# Mutations in a minibinder against DsrE

The target is the bacterial sulfur reduction protein DsrE.

Target sequence: MAGKFCVSITNSQKDPDKVTVGFVVANAALGSEKDTMVFLSTDGVWAAVPGEAEKLNVGEPFAPLKDLMDKFVAGGGKILVCNPCLRFRKINPEKLIPGAVAAGGAALVEFLADGTPCISY

Starting binder sequence: SMEDDDEEFQRFLRMFRRMMREEMEPLRRKLEEEGKKRGMPPRALENFDRISSNMLRGFTEEARPEMRKARERGMSGEDFFEDKFGDDSS

Here is the predicted structure of the unmutated complex.
Amino acid sequence: MAGKFCVSITNSQKDPDKVTVGFVVANAALGSEKDTMVFLSTDGVWAAVPGEAEKLNVGEPFAPLKDLMDKFVAGGGKILVCNPCLRFRKINPEKLIPGAVAAGGAALVEFLADGTPCISY
Amino acid sequence: SMEDDDEEFQRFLRMFRRMMREEMEPLRRKLEEEGKKRGMPPRALENFDRISSNMLRGFTEEARPEMRKARERGMSGEDFFEDKFGDDSS
């Protein structure tokens, strides 16, 4: 049984390289058949706002961020978004991209309970 | 004054930390309970605590300059907290 993998991302608008690399790693974990969750918090939550990922492309050799995120969700990846971080930014938690869910802290707990490896960006 | 502004920022931070503790502590206890059922891998709590700490640190760093601007408008730490987290149901 392939295991689980978690990528915690705290940067998007402030450091677009980090959110892109985070999703590259998350897709690599999915490609290795890991059950994979991306947790977006603080500045990272902007990536889950419709229209925002398109503003954050870092350019070649990386695919556009939206393409990386769409691939991740299509591959069964889970995107969990910090609700207090959304509130601080006045972002409506019901208006996120498809496949992203405002936490949901129980889902994060269940995902981490097996000792899931986690990389932070 | 800078001393008053720092005191108001610390008031905001205390309110924010209380809110986060009230939300995160039940989750941490649940993680501990679920982890025990699974042999309590040491990484589970470490990863939760790291994610929580990174989130709080990033949030503090982001709030500081916004609080400075709010103070220029005469807002207290409590005013700033209510502005960011208060119920906007009207």

Nothing here is measured in the laboratory: all structures and effects on binding are computed predictions.

## 1. A44V + F85E

The A44V + F85E candidate is strongly disfavored by the calculation, so the starting design remains the parent sequence. In that design, binder Ala44 in helix 2 rests on target Ala113, while binder Phe85 in helix 3 lies against target Arg87 and Phe88 and makes a backbone hydrogen bond to Arg87. The candidate cannot be placed reliably on the target, leaving its contacts unknown. Crowding by valine and the replacement of an aromatic ring by a charge are both plausible causes.

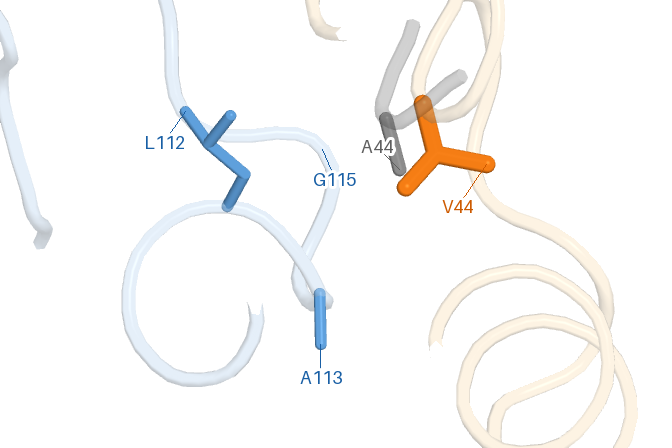
A44V near target Leu112, Ala113 and Gly115, with the old side chain in gray, the new one in orange and target residues in blue. The close-ups each come from a single predicted structure, whose polar contacts are dashed; the description keeps to bonds found in a majority of the models.

## 2. G35A + F59M

Together, G35A + F59M are predicted to strengthen binding, and both enter the parent sequence. In binder helix 2, Phe59 contacts only target Phe88, whereas Met59 also reaches Pro84 and Cys85. A flexible side chain may follow this largely nonpolar surface better than a rigid ring. Position 35 in helix 1 only grazes target Ala113 with either residue. Elsewhere, binder Met40 takes over from Pro41 against target Asp114 and Gly115. This comparison alone does not separate the two mutations.

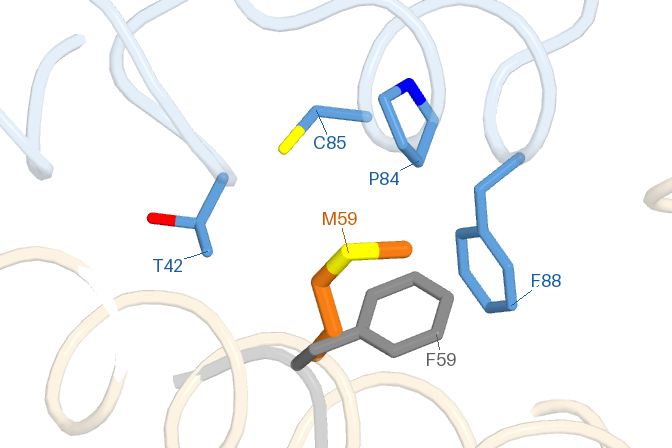
F59M beside target Thr42, Pro84, Cys85 and Phe88.

## 3. N47V + F48K

N47V + F48K comes out far behind in the prediction and is dropped. In helix 2, binder Asn47 hydrogen-bonds to the backbone of target Thr116 and touches Cys118, while Phe48 covers target Leu112. Val47 gives up the asparagine's contacts for one with Leu112, and Lys48 finds no stable partner. Putting a charge where a ring meets a hydrophobic surface is probably costly, although the lost hydrogen bond could contribute.

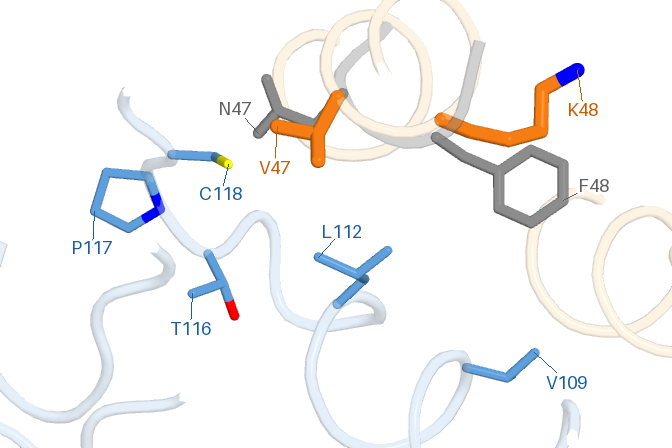
N47V + F48K with target Val109, Leu112, Thr116, Pro117 and Cys118.

## 4. E62D

The single mutation E62D is predicted to boost binding and is carried forward. Binder Glu62 in helix 2 forms salt bridges with target Lys14 and Arg89, but also sits near the negative charge of target Asp43. Aspartate, one methylene shorter, keeps both bridges without that close approach, although it no longer packs against Lys14. Relief of charge repulsion is the likely benefit.

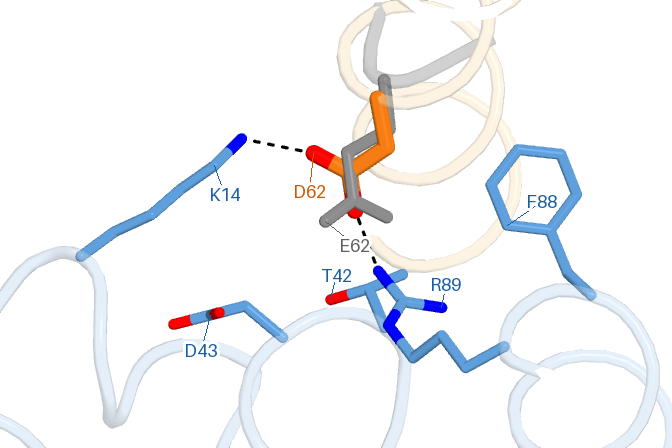
E62D among target Lys14, Asp43 and Arg89.

## 5. M40K

M40K leaves predicted binding essentially unchanged, and the parent sequence stands. Binder position 40, in the loop between helices 1 and 2, lies against target Asp114 and Gly115 as either methionine or lysine. The lysine's long aliphatic stem appears to substitute for methionine, with no salt bridge to Asp114 in the model.

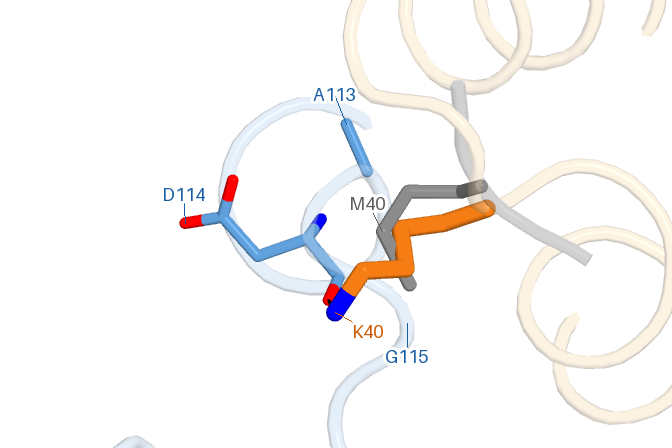
M40K next to target Ala113, Asp114 and Gly115.

## 6. K30R + M40K + E78D

With K30R + M40K + E78D, the prediction is about level with the parent sequence, and none of the three is kept. In binder helix 1, Lys30 brushes target Val109, and Arg30 makes similarly faint contact with Ala106 and Val109. Lys40 preserves the loop's contacts with target Asp114 and Gly115, while position 78 in helix 3 has no persistent partner as either acid. The interface thus changes little.

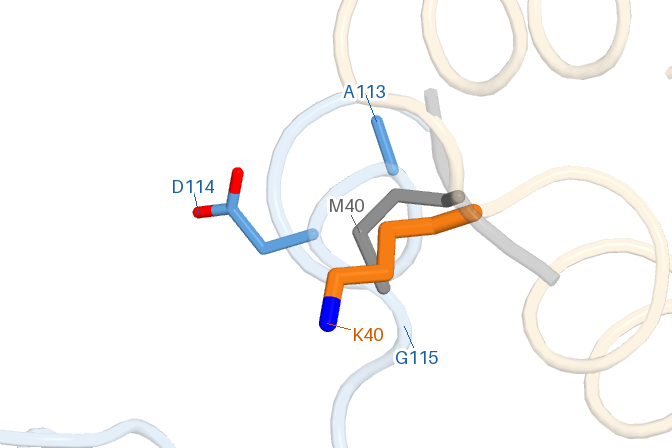
The M40K mutation with target Ala113, Asp114 and Gly115.

## 7. R38N + N54T + F80M

The calculation has no clear preference for R38N + N54T + F80M, so the parent sequence is retained. Binder Arg38 in helix 1 forms salt bridges with target Glu110 and Asp114. Asn38 loses these, but stays against Asp114 and hydrogen-bonds to the backbone of target Ala113. Position 54 in helix 2 remains marginal, and Met80 in helix 3 meets target Phe88 as Phe80 does. Either the salt bridges contribute little or other changes offset their loss.

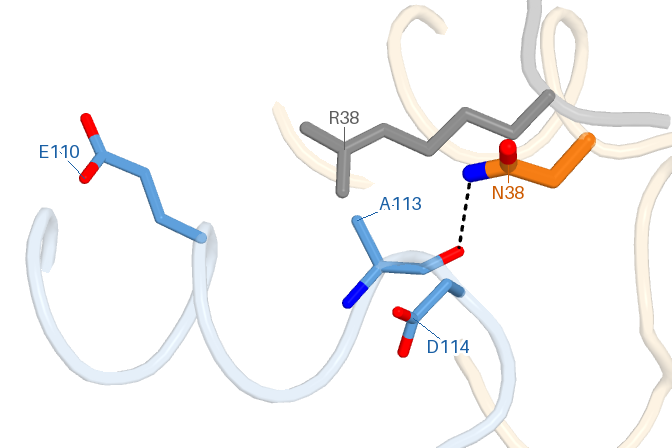
R38N facing target Glu110, Ala113 and Asp114.

## 8. E34D + R50M + F85Q

E34D + R50M + F85Q is predicted to weaken binding greatly and is discarded. In the parent sequence, Phe85 packs against target Pro84, Arg87 and Phe88 and makes a backbone hydrogen bond to Arg87; Gln85 holds none of these contacts. Binder Met20 and Ala63 also lose touch with this target helix. Asp34 in helix 1 sits near the like charge of target Glu110, while Met50 in helix 2 gains contact with target Cys118. Loss of the ring is a likely cause, but it is not isolated.

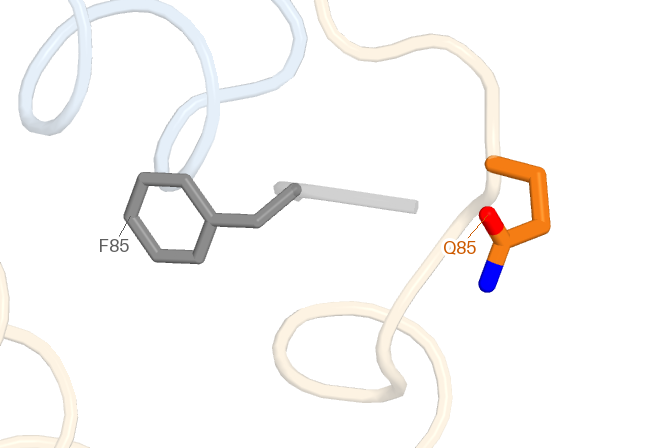
F85Q, with the old binder superimposed on the new pose.

## 9. K30R

On its own, K30R makes no appreciable difference to predicted binding and is not adopted. Binder Arg30 now lies against target Val109, which the lysine only skims. The closer contact from this part of helix 1 apparently adds little.

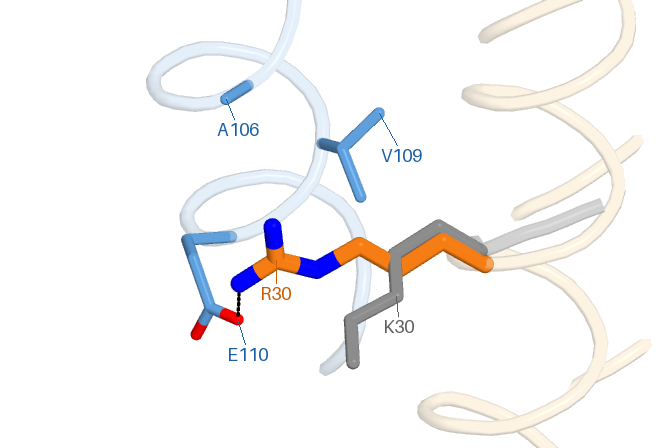
K30R alongside target Ala106, Val109 and Glu110.

## 10. K84Q

K84Q is disfavored by the calculation, and the lysine stays. Binder Lys84 in helix 3 both rests on target Phe88 and hydrogen-bonds to its backbone. Gln84 retains the packing but loses the bond, suggesting that a longer, positively charged donor better suits the backbone carbonyl near the end of this target helix.

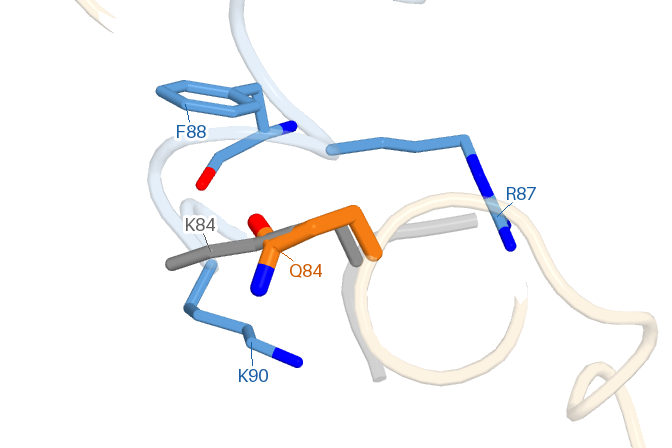
K84Q near target Arg87, Phe88 and Lys90.

## 11. R38Y + A44L + D62W

The R38Y + A44L + D62W candidate falls far behind in the prediction and is rejected. No dependable bound arrangement emerges, so interpretation rests on the parent sequence. There, Arg38 pairs with target Glu110 and Asp114, Asp62 pairs with target Lys14 and Arg89, and Ala44 lightly touches target Leu112, Ala113 and Gly115. The mutations remove both charges and add bulk, which could disrupt charge pairing, fit or both.

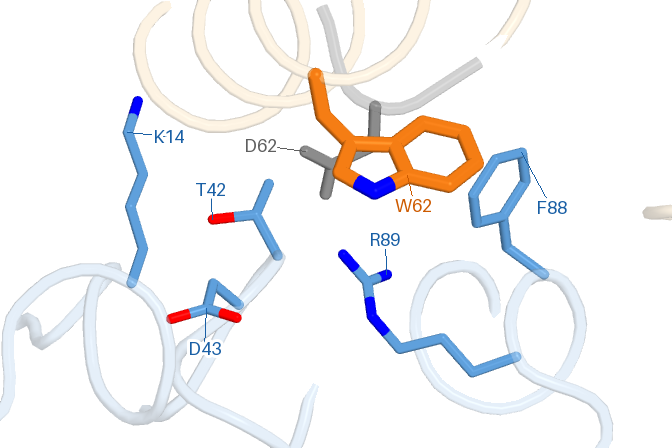
D62W with target Lys14, Thr42, Asp43, Phe88 and Arg89.

## 12. M40L + D62E + K84R

Combining M40L + D62E + K84R is predicted to diminish binding, leaving the parent sequence in place. Binder Glu62 keeps its salt bridges but again approaches target Asp43. Arg84 preserves the hydrogen bond to target Phe88, yet brings its charge near target Lys90, and binder Asp83 loses its backbone hydrogen bond to that lysine. Leu40 touches target Asp114 but not Gly115. Candidate 4 suggests that the return to glutamate explains at least part of the decline.

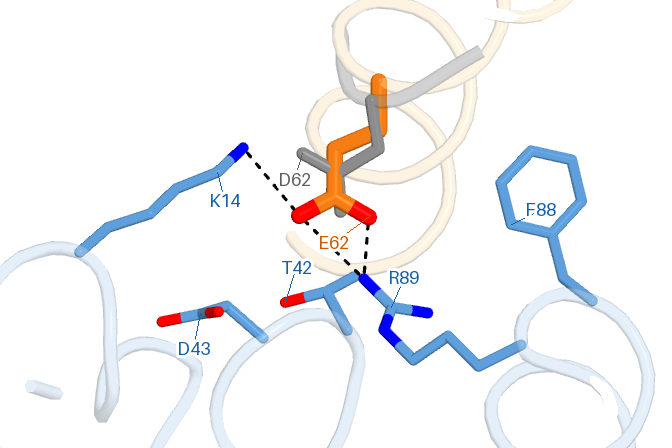
D62E among target Lys14, Asp43 and Arg89.

## 13. M59F

The reversion M59F comes out behind in the prediction, so methionine is kept. In the current parent sequence, Met59 spans target Thr42, Cys85 and Phe88, whereas Phe59 reaches only Phe88. This isolates one mutation from candidate 2 and supports the inference that methionine fits the site better, whatever G35A contributes.

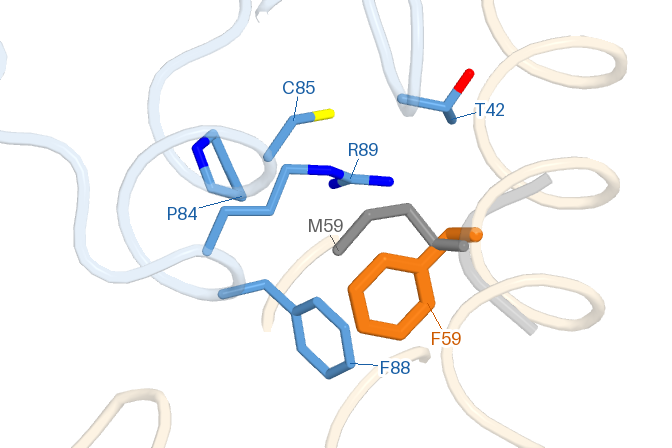
M59F beside target Thr42, Pro84, Cys85, Phe88 and Arg89.

## 14. M40K + K84Q

The calculation disfavors M40K + K84Q, and the pair is set aside. Binder Lys40 maintains the contacts with target Asp114 and Gly115, while Gln84 again lacks the hydrogen bond to the backbone of target Phe88. The single mutations in candidates 5 and 10 point to K84Q as the source of the loss.

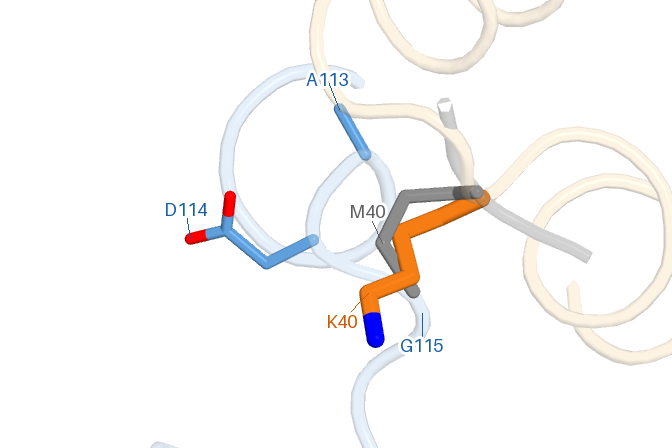
M40K against target Ala113, Asp114 and Gly115.

## 15. L31F + R43I + M55Y

L31F + R43I + M55Y is predicted to diminish binding sharply and is not retained. Binder Leu31 in helix 1 contacts target Val109, Leu112 and Ala113, but Phe31 keeps only Ala113. In helix 2, Ile43 loses the arginine's packing and hydrogen bond to the backbone of target Gly115. Met55 lies against target Ser41, Thr42, Cys82 and Cys85; Tyr55 keeps the cysteines but exchanges the others for Pro84. The rings may fit poorly where aliphatic chains sit well, although no mutation can be singled out.

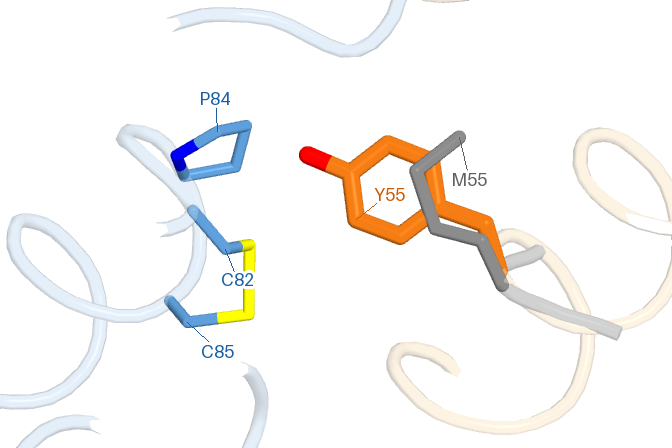
M55Y near target Cys82, Pro84 and Cys85, with the old binder superimposed on the new pose.

## 16. M40K + P42E + F48Y

M40K + P42E + F48Y comes out ahead in the prediction, and all three mutations join the parent sequence. Binder Tyr48 keeps the phenylalanine's contact with target Leu112 and extends to Val109, while Ala35 settles against target Ala113. Lys40 preserves the loop contacts, and position 42 in helix 2 has no lasting target contact before or after. Because M40K alone is neutral, the wider reach of tyrosine is an attractive explanation. However, Glu42 could act indirectly, since acidic residues often stabilize the start of a helix.

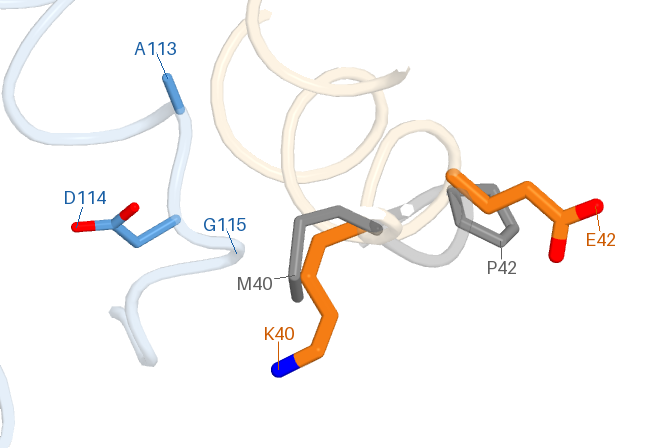
M40K + P42E with target Ala113, Asp114 and Gly115.

## 17. E23I + N47I

Predicted binding is about the same with E23I + N47I, and neither mutation is adopted. Binder position 23 in helix 1 remains in only glancing contact with target Pro84. Ile47 trades the hydrogen bond to target Thr116 and the contact with Cys118 for packing on Leu112, while binder Tyr48 loses target Val109. The hydrogen bond therefore seems replaceable, which makes F48K the likelier source of the decline in candidate 3.

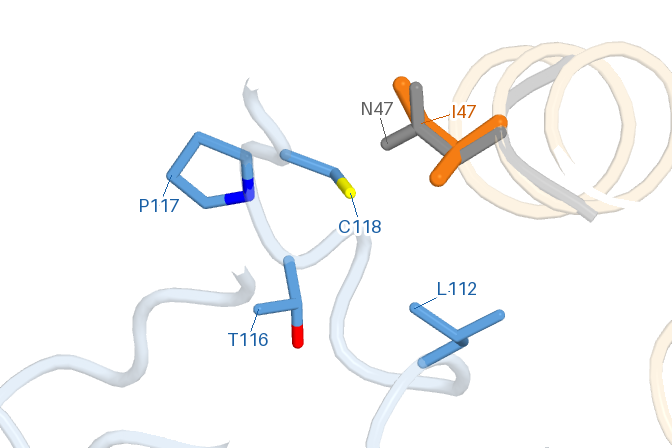
N47I beside target Leu112, Thr116, Pro117 and Cys118.

## The resulting design and the target's preferences

The best design is candidate 16, which carries G35A + M40K + P42E + F48Y + F59M + E62D relative to the start. It comes out far ahead of the starting design in the prediction, and its interface is modelled with confidence.

Final binder sequence: SMEDDDEEFQRFLRMFRRMMREEMEPLRRKLEEEAKKRGKPERALENYDRISSNMLRGMTEDARPEMRKARERGMSGEDFFEDKFGDDSS

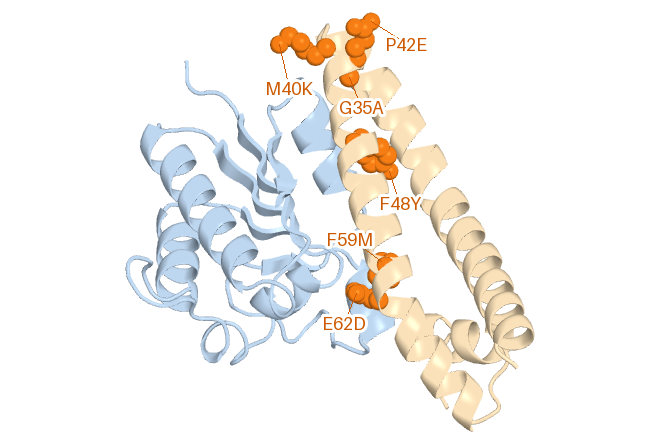
The whole final complex, with the target in pale blue, the binder in pale orange and side chains that differ from the start as orange spheres.

The predictions favor a binder that covers two largely nonpolar regions of the target. On the target helix running from Gly105 to Ala113, they favor aliphatic Leu27 and Leu31 together with an aromatic residue at binder position 48. Around target Cys82, Pro84, Cys85 and Phe88, they favor flexible methionines at binder positions 55 and 59 and the Phe85 ring, supported by Met20, Ala63 and Phe80. The evidence is direct for Met59, whereas positions 31, 48, 55 and 85 change only in combinations. Leu27 and Ile51, the latter lying on target Ser8 and Phe39, are never varied, so their roles rest on modelled contacts alone.

Among polar contacts, the calculation prefers a short acid at binder position 62, bridging target Lys14 and Arg89 while avoiding Asp43, and a lysine at position 84 that bonds to the backbone of target Phe88. Binder positions 30 and 40 tolerate another long side chain, and positions 38 and 47 can exchange one kind of contact for another. The predictions argue against phenylalanine at 59, glutamate at 62 and glutamine at 84. With less certainty about individual causes, they also discourage a charge at 48, polar replacements for Phe85, and bulkier side chains at 31, 44, 55 and 62.